User: An arginine on one strand sits at the heart of this site on a family I36 peptidase inhibitor from Actinomycetes. What do the predictions say about a minibinder against it?
Target: MASLAIPACASGWLCLWEDANGGGRRLIFQSEGWQSLVPYGFERKTSSWRNNQPCSDAAILGDGAGGVLNLGDCAYGASMGSWDNRAVDVGA
Starting binder: VHHYKVKSPEQRNAVKSALDNAKYILKNYKKLSKKHMQAIINNSEEDLKEEYKDSSKKEKKEYKKLKKAMSKVKKSKYSKKDIKKLIKLFEERL

Here is the predicted structure of the unmutated complex.
């Protein structure tokens, strides 16, 4: 039951993609606290994700206005619903 | 013509993403600061490093070529010429 909708992400990392289903540019992050996506030209561009950090480590996206989305450990989102193209900050 | 093609799905995905990031830099060259270009390329370098860390000696030698090309882009202060060379290098592996 491999995930065919989202490419693998390196062990220990969170991957964010520009398009749904793991398409487009990707960025990787790990345990560095909160950081802005602006330096990467990736603010309001995330449309899919895979959290391949250790399964005890959730990651968080922020929208810059107090909204947060929890990215479950050992999980992925092939699409993001109301969070599509919304995140401006990440905490891996 | 025989070129070394990246076979590992994980390595291929990292190369494809690095290629797309380099193309993004060219497409947005006038809008991006050099600091932003640095952040983008550094992220791709970490991505490739992680996907190659447990690879064979042959694959590690290939990674060193990719790293050298990314270093040239950094040393040239992100010249379009060296970014285009980096793009071609990635494309040849896919």
């Amino acid at each position: 039951m491999a995930s065919l909708a989202i490419p693998a992400c390196a062990s220990g990392w969170l991957c964010l993609w520009e398009d749904a289903n793991g398409g487009g540019r990707r960025l990787i992050f790990q345990s560095e606290g909160w950081q802005s996506l602006v330096p990467y030209g990736f603010e309001r561009k995330t449309s899919s994700w895979r959290n391949n950090q250790p399964c005890s480590d959730a990651a968080i996206l922020g929208d810059g206005a107090g909204g947060v989305l929890n990215l479950g450990d050992c999980a992925y989102g092939a699409s993001m619903g109301s969070w599509d193209n919304r995140a401006v900050d990440v905490g891996a | 013509v025989h070129h070394y093609k990246v076979k590992s799905p994980e390595q291929r995905n990292a190369v494809k993403s690095a290629l797309d990031n380099a193309k993004y830099i060219l497409k947005n060259y006038k809008k991006l600061s050099k600091k932003h270009m640095q952040a983008i390329i550094n992220n791709s370098e970490e991505d490739l490093k992680e996907e190659y860390k447990d690879s064979s000696k042959k694959e590690k030698k290939e990674y060193k070529k990719l790293k050298k090309a990314m270093s040239k882009v950094k040393k040239s202060k992100y010249s379009k010429k060296d970014i285009k060379k980096l793009i071609k290098l990635f494309e040849e592996r896919l």

Model: That arginine, the target's Arg26, meets both of the binder's first two helices. The structures, and every verdict on whether binding rises, falls or holds, come from computation rather than measurement.

User: The binder's His36, in helix 2, rests on the target's Pro39. Does H36Y make binding less effective?

Model: Yes, far less effective, as predicted. Tyrosine also reaches the target's Val38, but the binder's Ser17 stops packing on Arg26. The larger ring may shift the binder's seating.

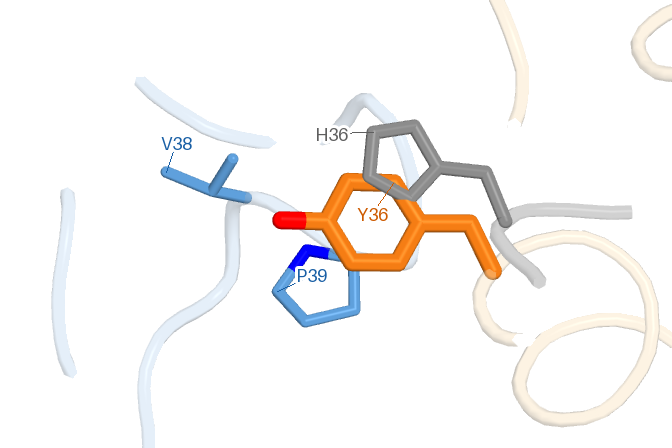
H36Y beside the target's Val38 and Pro39, with the old side chain gray, the new one orange and target residues blue. These views use one predicted model apiece and draw its polar contacts as dashes; the text counts only contacts that most of the models share.

User: The binder's Glu10 grazes the target's Ala8, Asn43 bonds to the Ile28 backbone, Asp47 pairs with Arg26, and Glu50 bonds to Trp13. Does E10R+N43Q+D47E+E50T strengthen binding?

Model: No, predicted binding is much weaker, with no reliable pose. Altered side-chain lengths may disrupt those polar contacts, but no single swap can be blamed.

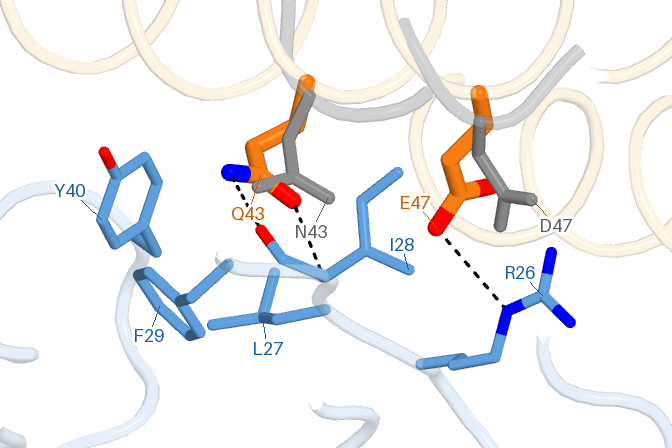
N43Q and D47E with the target's Arg26, Leu27, Ile28, Phe29 and Tyr40.

User: A39I+N43D+E46L+D47R also changes Asn43 and Asp47, plus the binder's Ala39, on the target's Pro39 and Tyr40, and Glu46, on Trp13 and Ile28. Does it reduce the hold?

Model: Yes, the predicted hold drops sharply, and the binder has no dependable placement. An arginine facing the target's Arg26 could cause repulsion, though that is only one suspect.

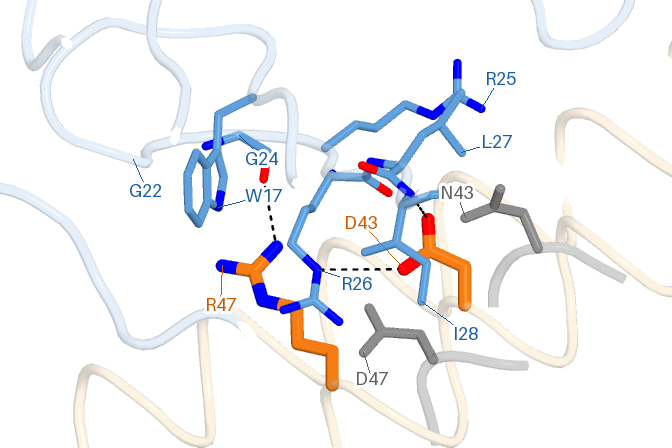
N43D and D47R near the target's Arg25, Arg26, Leu27 and Ile28.

User: H36E+E46D alters binder residues lying on the target's Pro39 and on Trp13 and Ile28. Does this candidate bind more tightly than the incumbent, the best design so far?

Model: No, it is expected to bind less tightly. Glu36 still touches Pro39, while the shorter Asp46 keeps Trp13 but loses Ile28. That lost cover may matter, although neither swap is isolated.

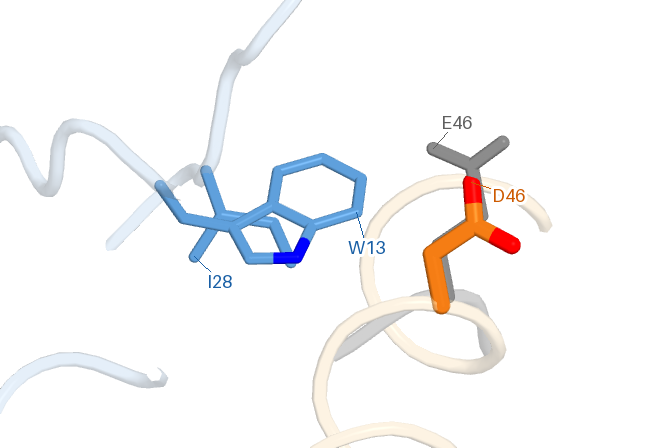
E46D with the target's Trp13 and Ile28.

User: The binder's Asn13, in helix 1, lies against the target's Pro7. Does it attach better after N13R?

Model: No, it is predicted to attach less well. Arginine keeps Pro7, but the binder's Glu50 and Glu51 lose hydrogen bonds to the target's Trp13 and Ala10. The long, charged side chain may unsettle that corner.

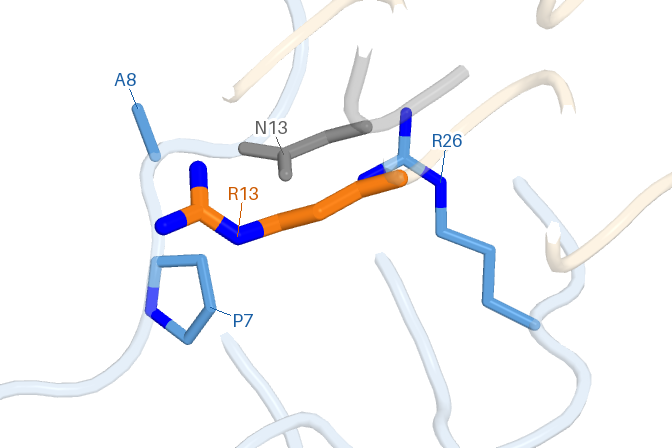
N13R with the target's Pro7, Ala8 and Arg26.

User: The binder's Ala39 and Ile40 both touch the target's Tyr40, and Ala39 also meets Pro39. Which way does A39L+I40Y move binding?

Model: Steeply downward in the prediction, leaving no trustworthy pose. Together, the larger side chains probably crowd a close fit.

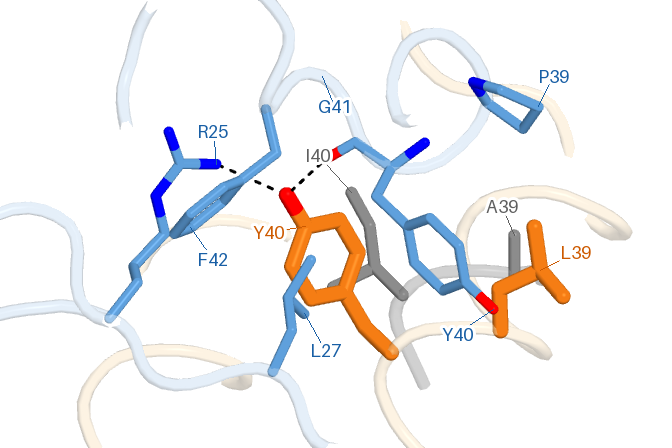
A39L+I40Y around the target's Pro39, Tyr40 and Gly41.

User: The binder's Asp47 forms a salt bridge with the target's Arg26 and touches Ile28. Does D47N make it less effective?

Model: Yes, far less effective in the model. Asparagine keeps Ile28 and hydrogen-bonds to Arg26, but the salt bridge is gone. Since the shape barely changes, the charge probably matters.

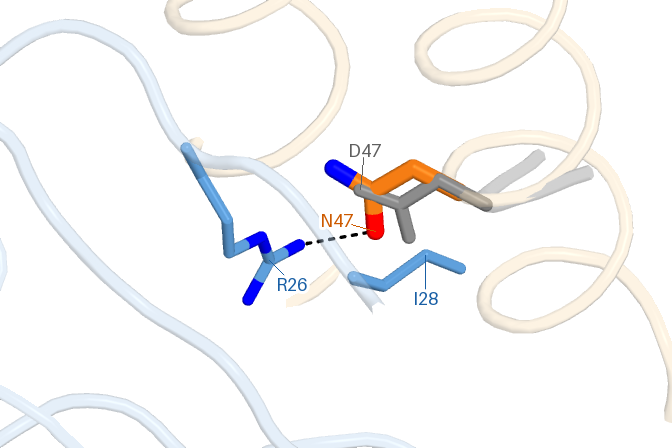
D47N with the target's Arg26 and Ile28.

User: Back at the binder's His36, on the target's Pro39, does H36N strengthen binding?

Model: Yes, predicted binding strengthens, making this the incumbent. Asparagine keeps the packing and adds a hydrogen bond to the Pro39 backbone, though the binder's Glu50 loses its bond to Trp13. A compact amide can donate to that carbonyl, which glutamate normally cannot, without tyrosine's bulk.

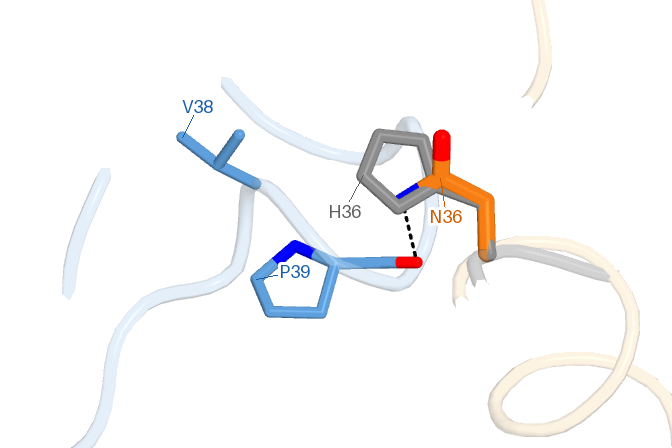
H36N with the target's Val38 and Pro39.

User: The binder's Asn43 packs on the target's Leu27 and Tyr40 and bonds to the Ile28 backbone. Does N43M reduce the hold?

Model: Yes, the computed hold is greatly reduced. Methionine touches all three but cannot make that bond, and the binder's Ser17 and Asn21 lose contacts with Arg26 and Arg25. Here the packing apparently fails to repay those losses.

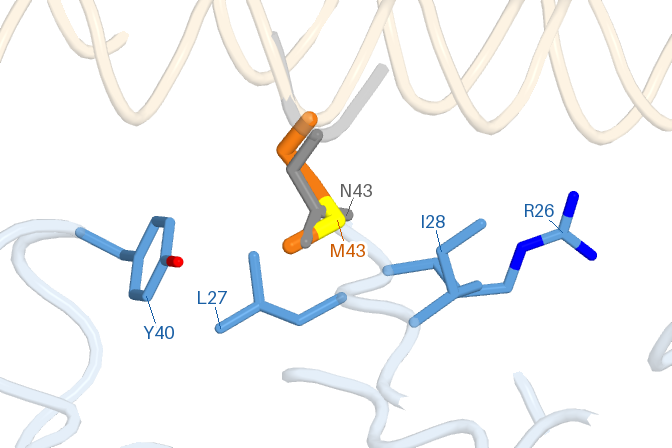
N43M with the target's Arg26, Leu27, Ile28 and Tyr40.

User: The binder's Glu51 pairs with the target's Arg26 and bonds to the Ala10 backbone. Does E51K bind more tightly than the incumbent?

Model: No, much less tightly, as modelled. Lysine finds the backbone of the target's Ala8 but puts positive charge beside Arg26, probably turning attraction into repulsion.

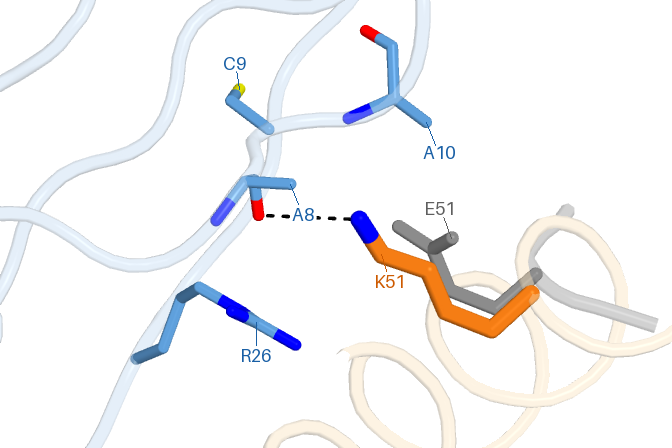
E51K with the target's Ala8, Cys9, Ala10 and Arg26.

User: With Asn36 in place, the binder's Asp47 still pairs with the target's Arg26. Does it attach better after D47N now?

Model: No, predicted attachment is again far poorer. A neutral hydrogen bond replaces the salt bridge with no other contact changes, reinforcing the case for charge.

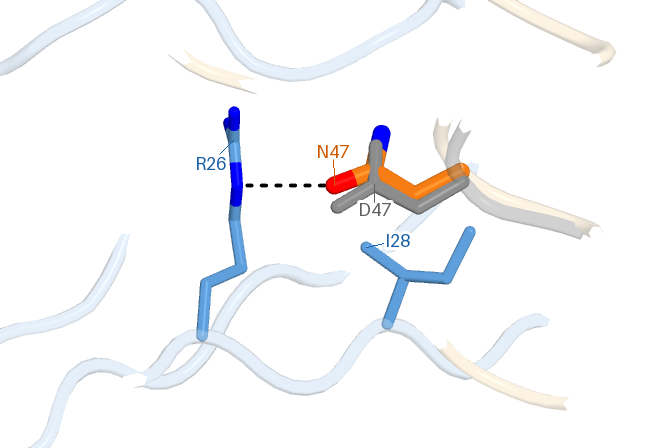
D47N on the Asn36 design, with the target's Arg26 and Ile28.

User: Which way does binding go with N43I, replacing the binder's asparagine that bonds to the target's Ile28 backbone?

Model: Far downward, by prediction. Isoleucine keeps the target's Leu27 and Tyr40 but loses Ile28, seemingly surrendering the bond for nothing.

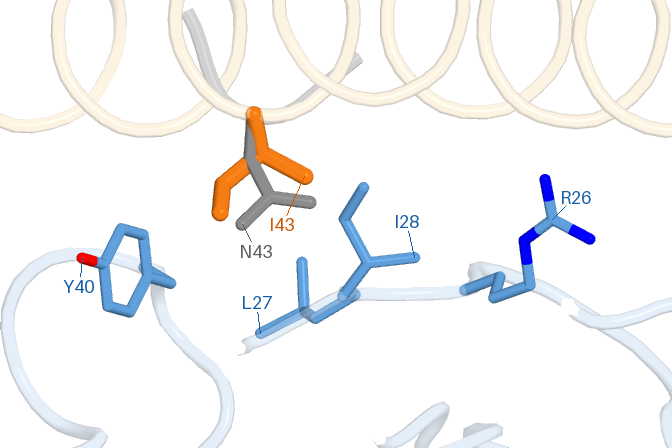
N43I with the target's Arg26, Leu27, Ile28 and Tyr40.

User: The binder's Asn13 only brushes the target's Pro7 and Arg26 here. Does N13H make it less effective?

Model: No, it is predicted to be about equally effective, so the incumbent stays. Histidine packs on both and bonds to the target's Trp17, but the binder's Glu51 loses Ala10. Gains and losses may cancel.

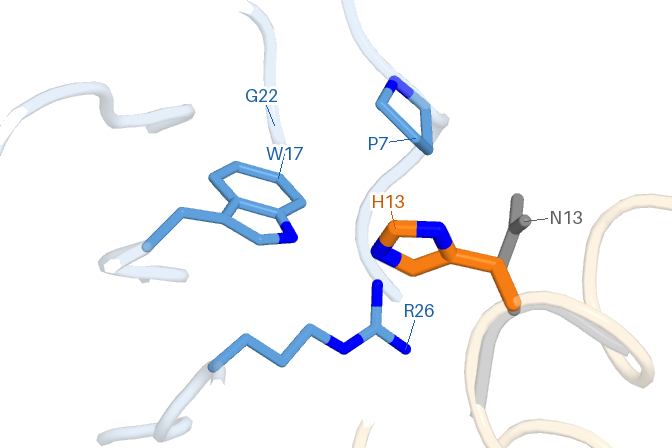
N13H with the target's Pro7, Trp17, Gly22 and Arg26.

User: The binder's Asn21 bonds to the target's Arg25 and the Arg26 backbone, while Ala39, Ile40 and Asn43 cover the target's Tyr40. Does N21T+A39D+I40E+N43D strengthen binding?

Model: No, computed binding is far weaker, and no convincing pose emerges. Burying acids against a largely nonpolar patch is probably costly, though individual effects are unresolved.

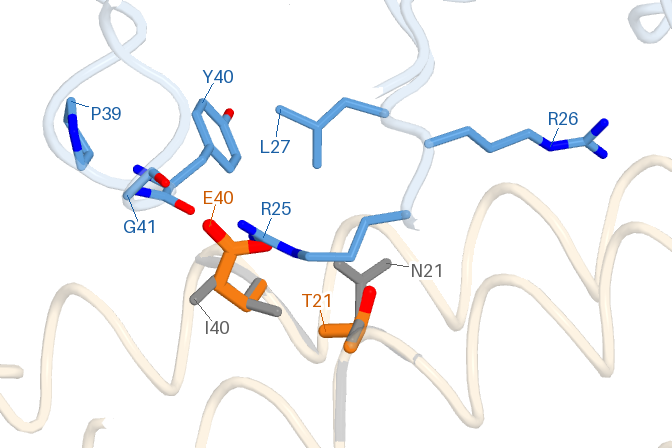
N21T and I40E laid onto the earlier design's pose, near the target's Arg25, Arg26, Pro39 and Tyr40.

User: N43M+E46L replaces the binder's Asn43, bonded to the target's Ile28 backbone, and Glu46, lying on Trp13 and Ile28. Does it reduce the hold?

Model: No, the predicted hold becomes firmer, and this becomes the incumbent. Met43 packs on the target's Leu27, Ile28, Phe29 and Tyr40, Leu46 covers Trp13 and Ile28, and the binder's Glu50 regains its bond to Trp13. Since N43M alone fares badly, Leu46 makes the difference, perhaps by completing a continuous hydrophobic surface. Its effect alone is unknown.

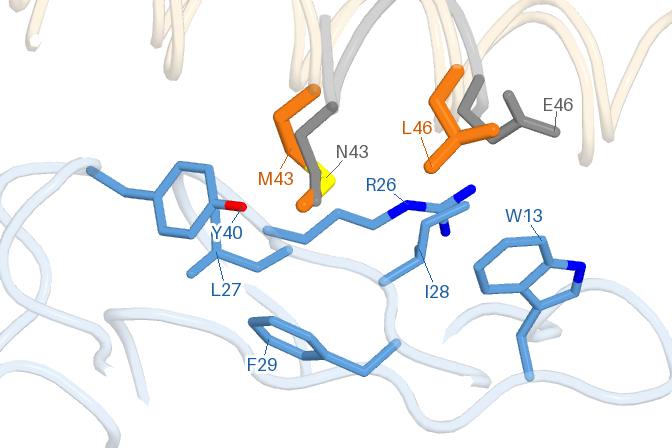
N43M+E46L with the target's Trp13, Leu27, Ile28, Phe29 and Tyr40.

User: The binder's Glu10 skims the target's Ala8, Gln11 makes no lasting contact, Asn13 touches Pro7, and Asn21 bonds to Arg25. Does E10D+Q11N+N13S+N21Q bind more tightly than the incumbent?

Model: Yes, more tightly in the prediction, so all four swaps carry forward. Gln21 keeps Arg25 and restores a bond to the Arg26 backbone lost with the previous candidate. Ser13 makes only glancing contacts, and Asp10 and Asn11 no steady ones. Glutamine's reach may help, but the credit cannot be divided.

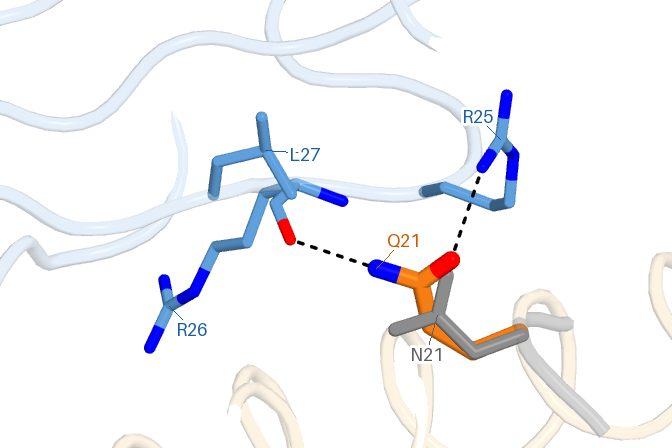
N21Q with the target's Arg25, Arg26 and Leu27.

User: The binder's Ala14 grazes the target's Arg26, and Glu50 bonds to and packs on Trp13. Does it attach better after A14E+E50D?

Model: No, predicted attachment is much worse, and the pose is uncertain. Aspartate might fall short of Trp13, or glutamate might crowd position 14.

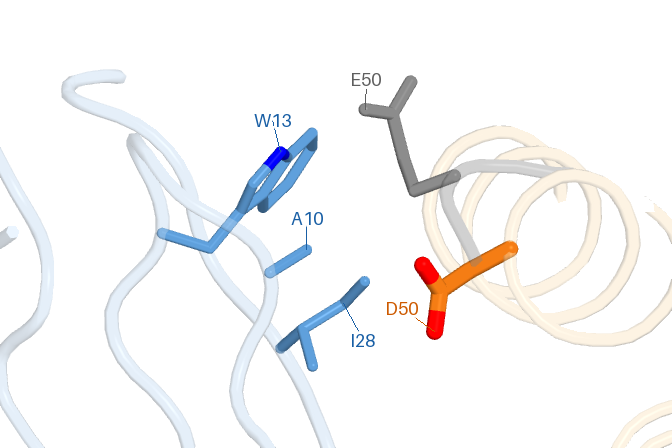
E50D with the target's Ala10, Trp13 and Ile28.

User: The binder's Ser13 brushes the target's Pro7, Ala8 and Arg26, while Phe90, in helix 4, has no steady target contact. Which way does S13L+F90L move binding?

Model: Sharply downward, as computed. Leu13 packs on Ala8, and Leu90 still has no steady target contact. The contacts do not explain the drop.

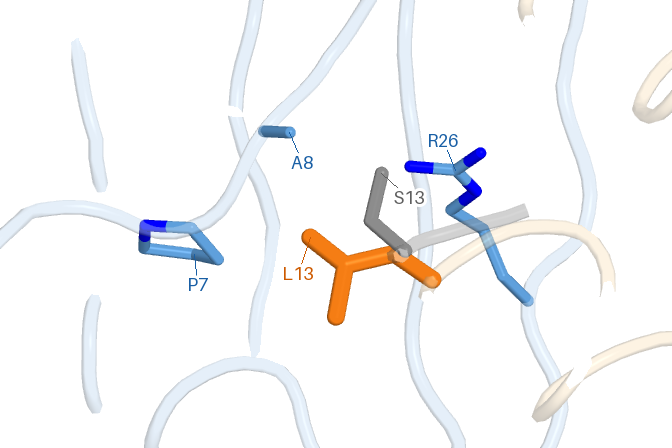
S13L with the target's Pro7, Ala8 and Arg26.

User: Which design is best overall?

Model: The one carrying E10D+Q11N+N13S+N21Q+H36N+N43M+E46L, predicted to bind far better than the start, with a confidently modelled interface.
Final binder: VHHYKVKSPDNRSAVKSALDQAKYILKNYKKLSKKNMQAIINMSELDLKEEYKDSSKKEKKEYKKLKKAMSKVKKSKYSKKDIKKLIKLFEERL

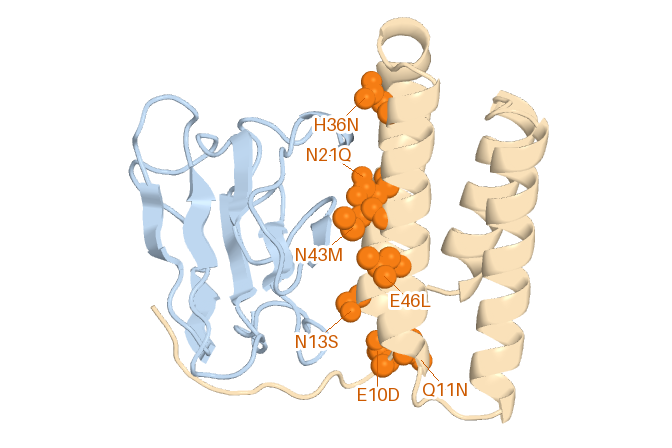
The final complex, with the target pale blue, the binder pale orange and side chains that differ from the start as orange spheres.

User: What does this target want from a binder?

Model: The predictions favor acids at binder positions 47 and 51, flanking the target's Arg26, and Glu50 against Trp13. They favor Met43 together with Leu46 across the nonpolar surface around the target's Ile28, and a compact hydrogen-bond donor at binder position 36 for the Pro39 backbone. The binder's Ala39 and Ile40 fit closely on the target's Tyr40, while Ser17, Asp20, Gln21 and Tyr24 line the Arg25 and Arg26 stretch. The binder's His2, His3 and Tyr4 add contacts at the target's Cys74 and Tyr76, though no swap probes them.

The predictions disfavor neutralizing Asp47, reversing Glu51's charge, and placing tyrosine at binder position 36 or arginine at 13. They also argue against enlarging 39 and 40 together, or making 43 hydrophobic while 46 remains glutamate.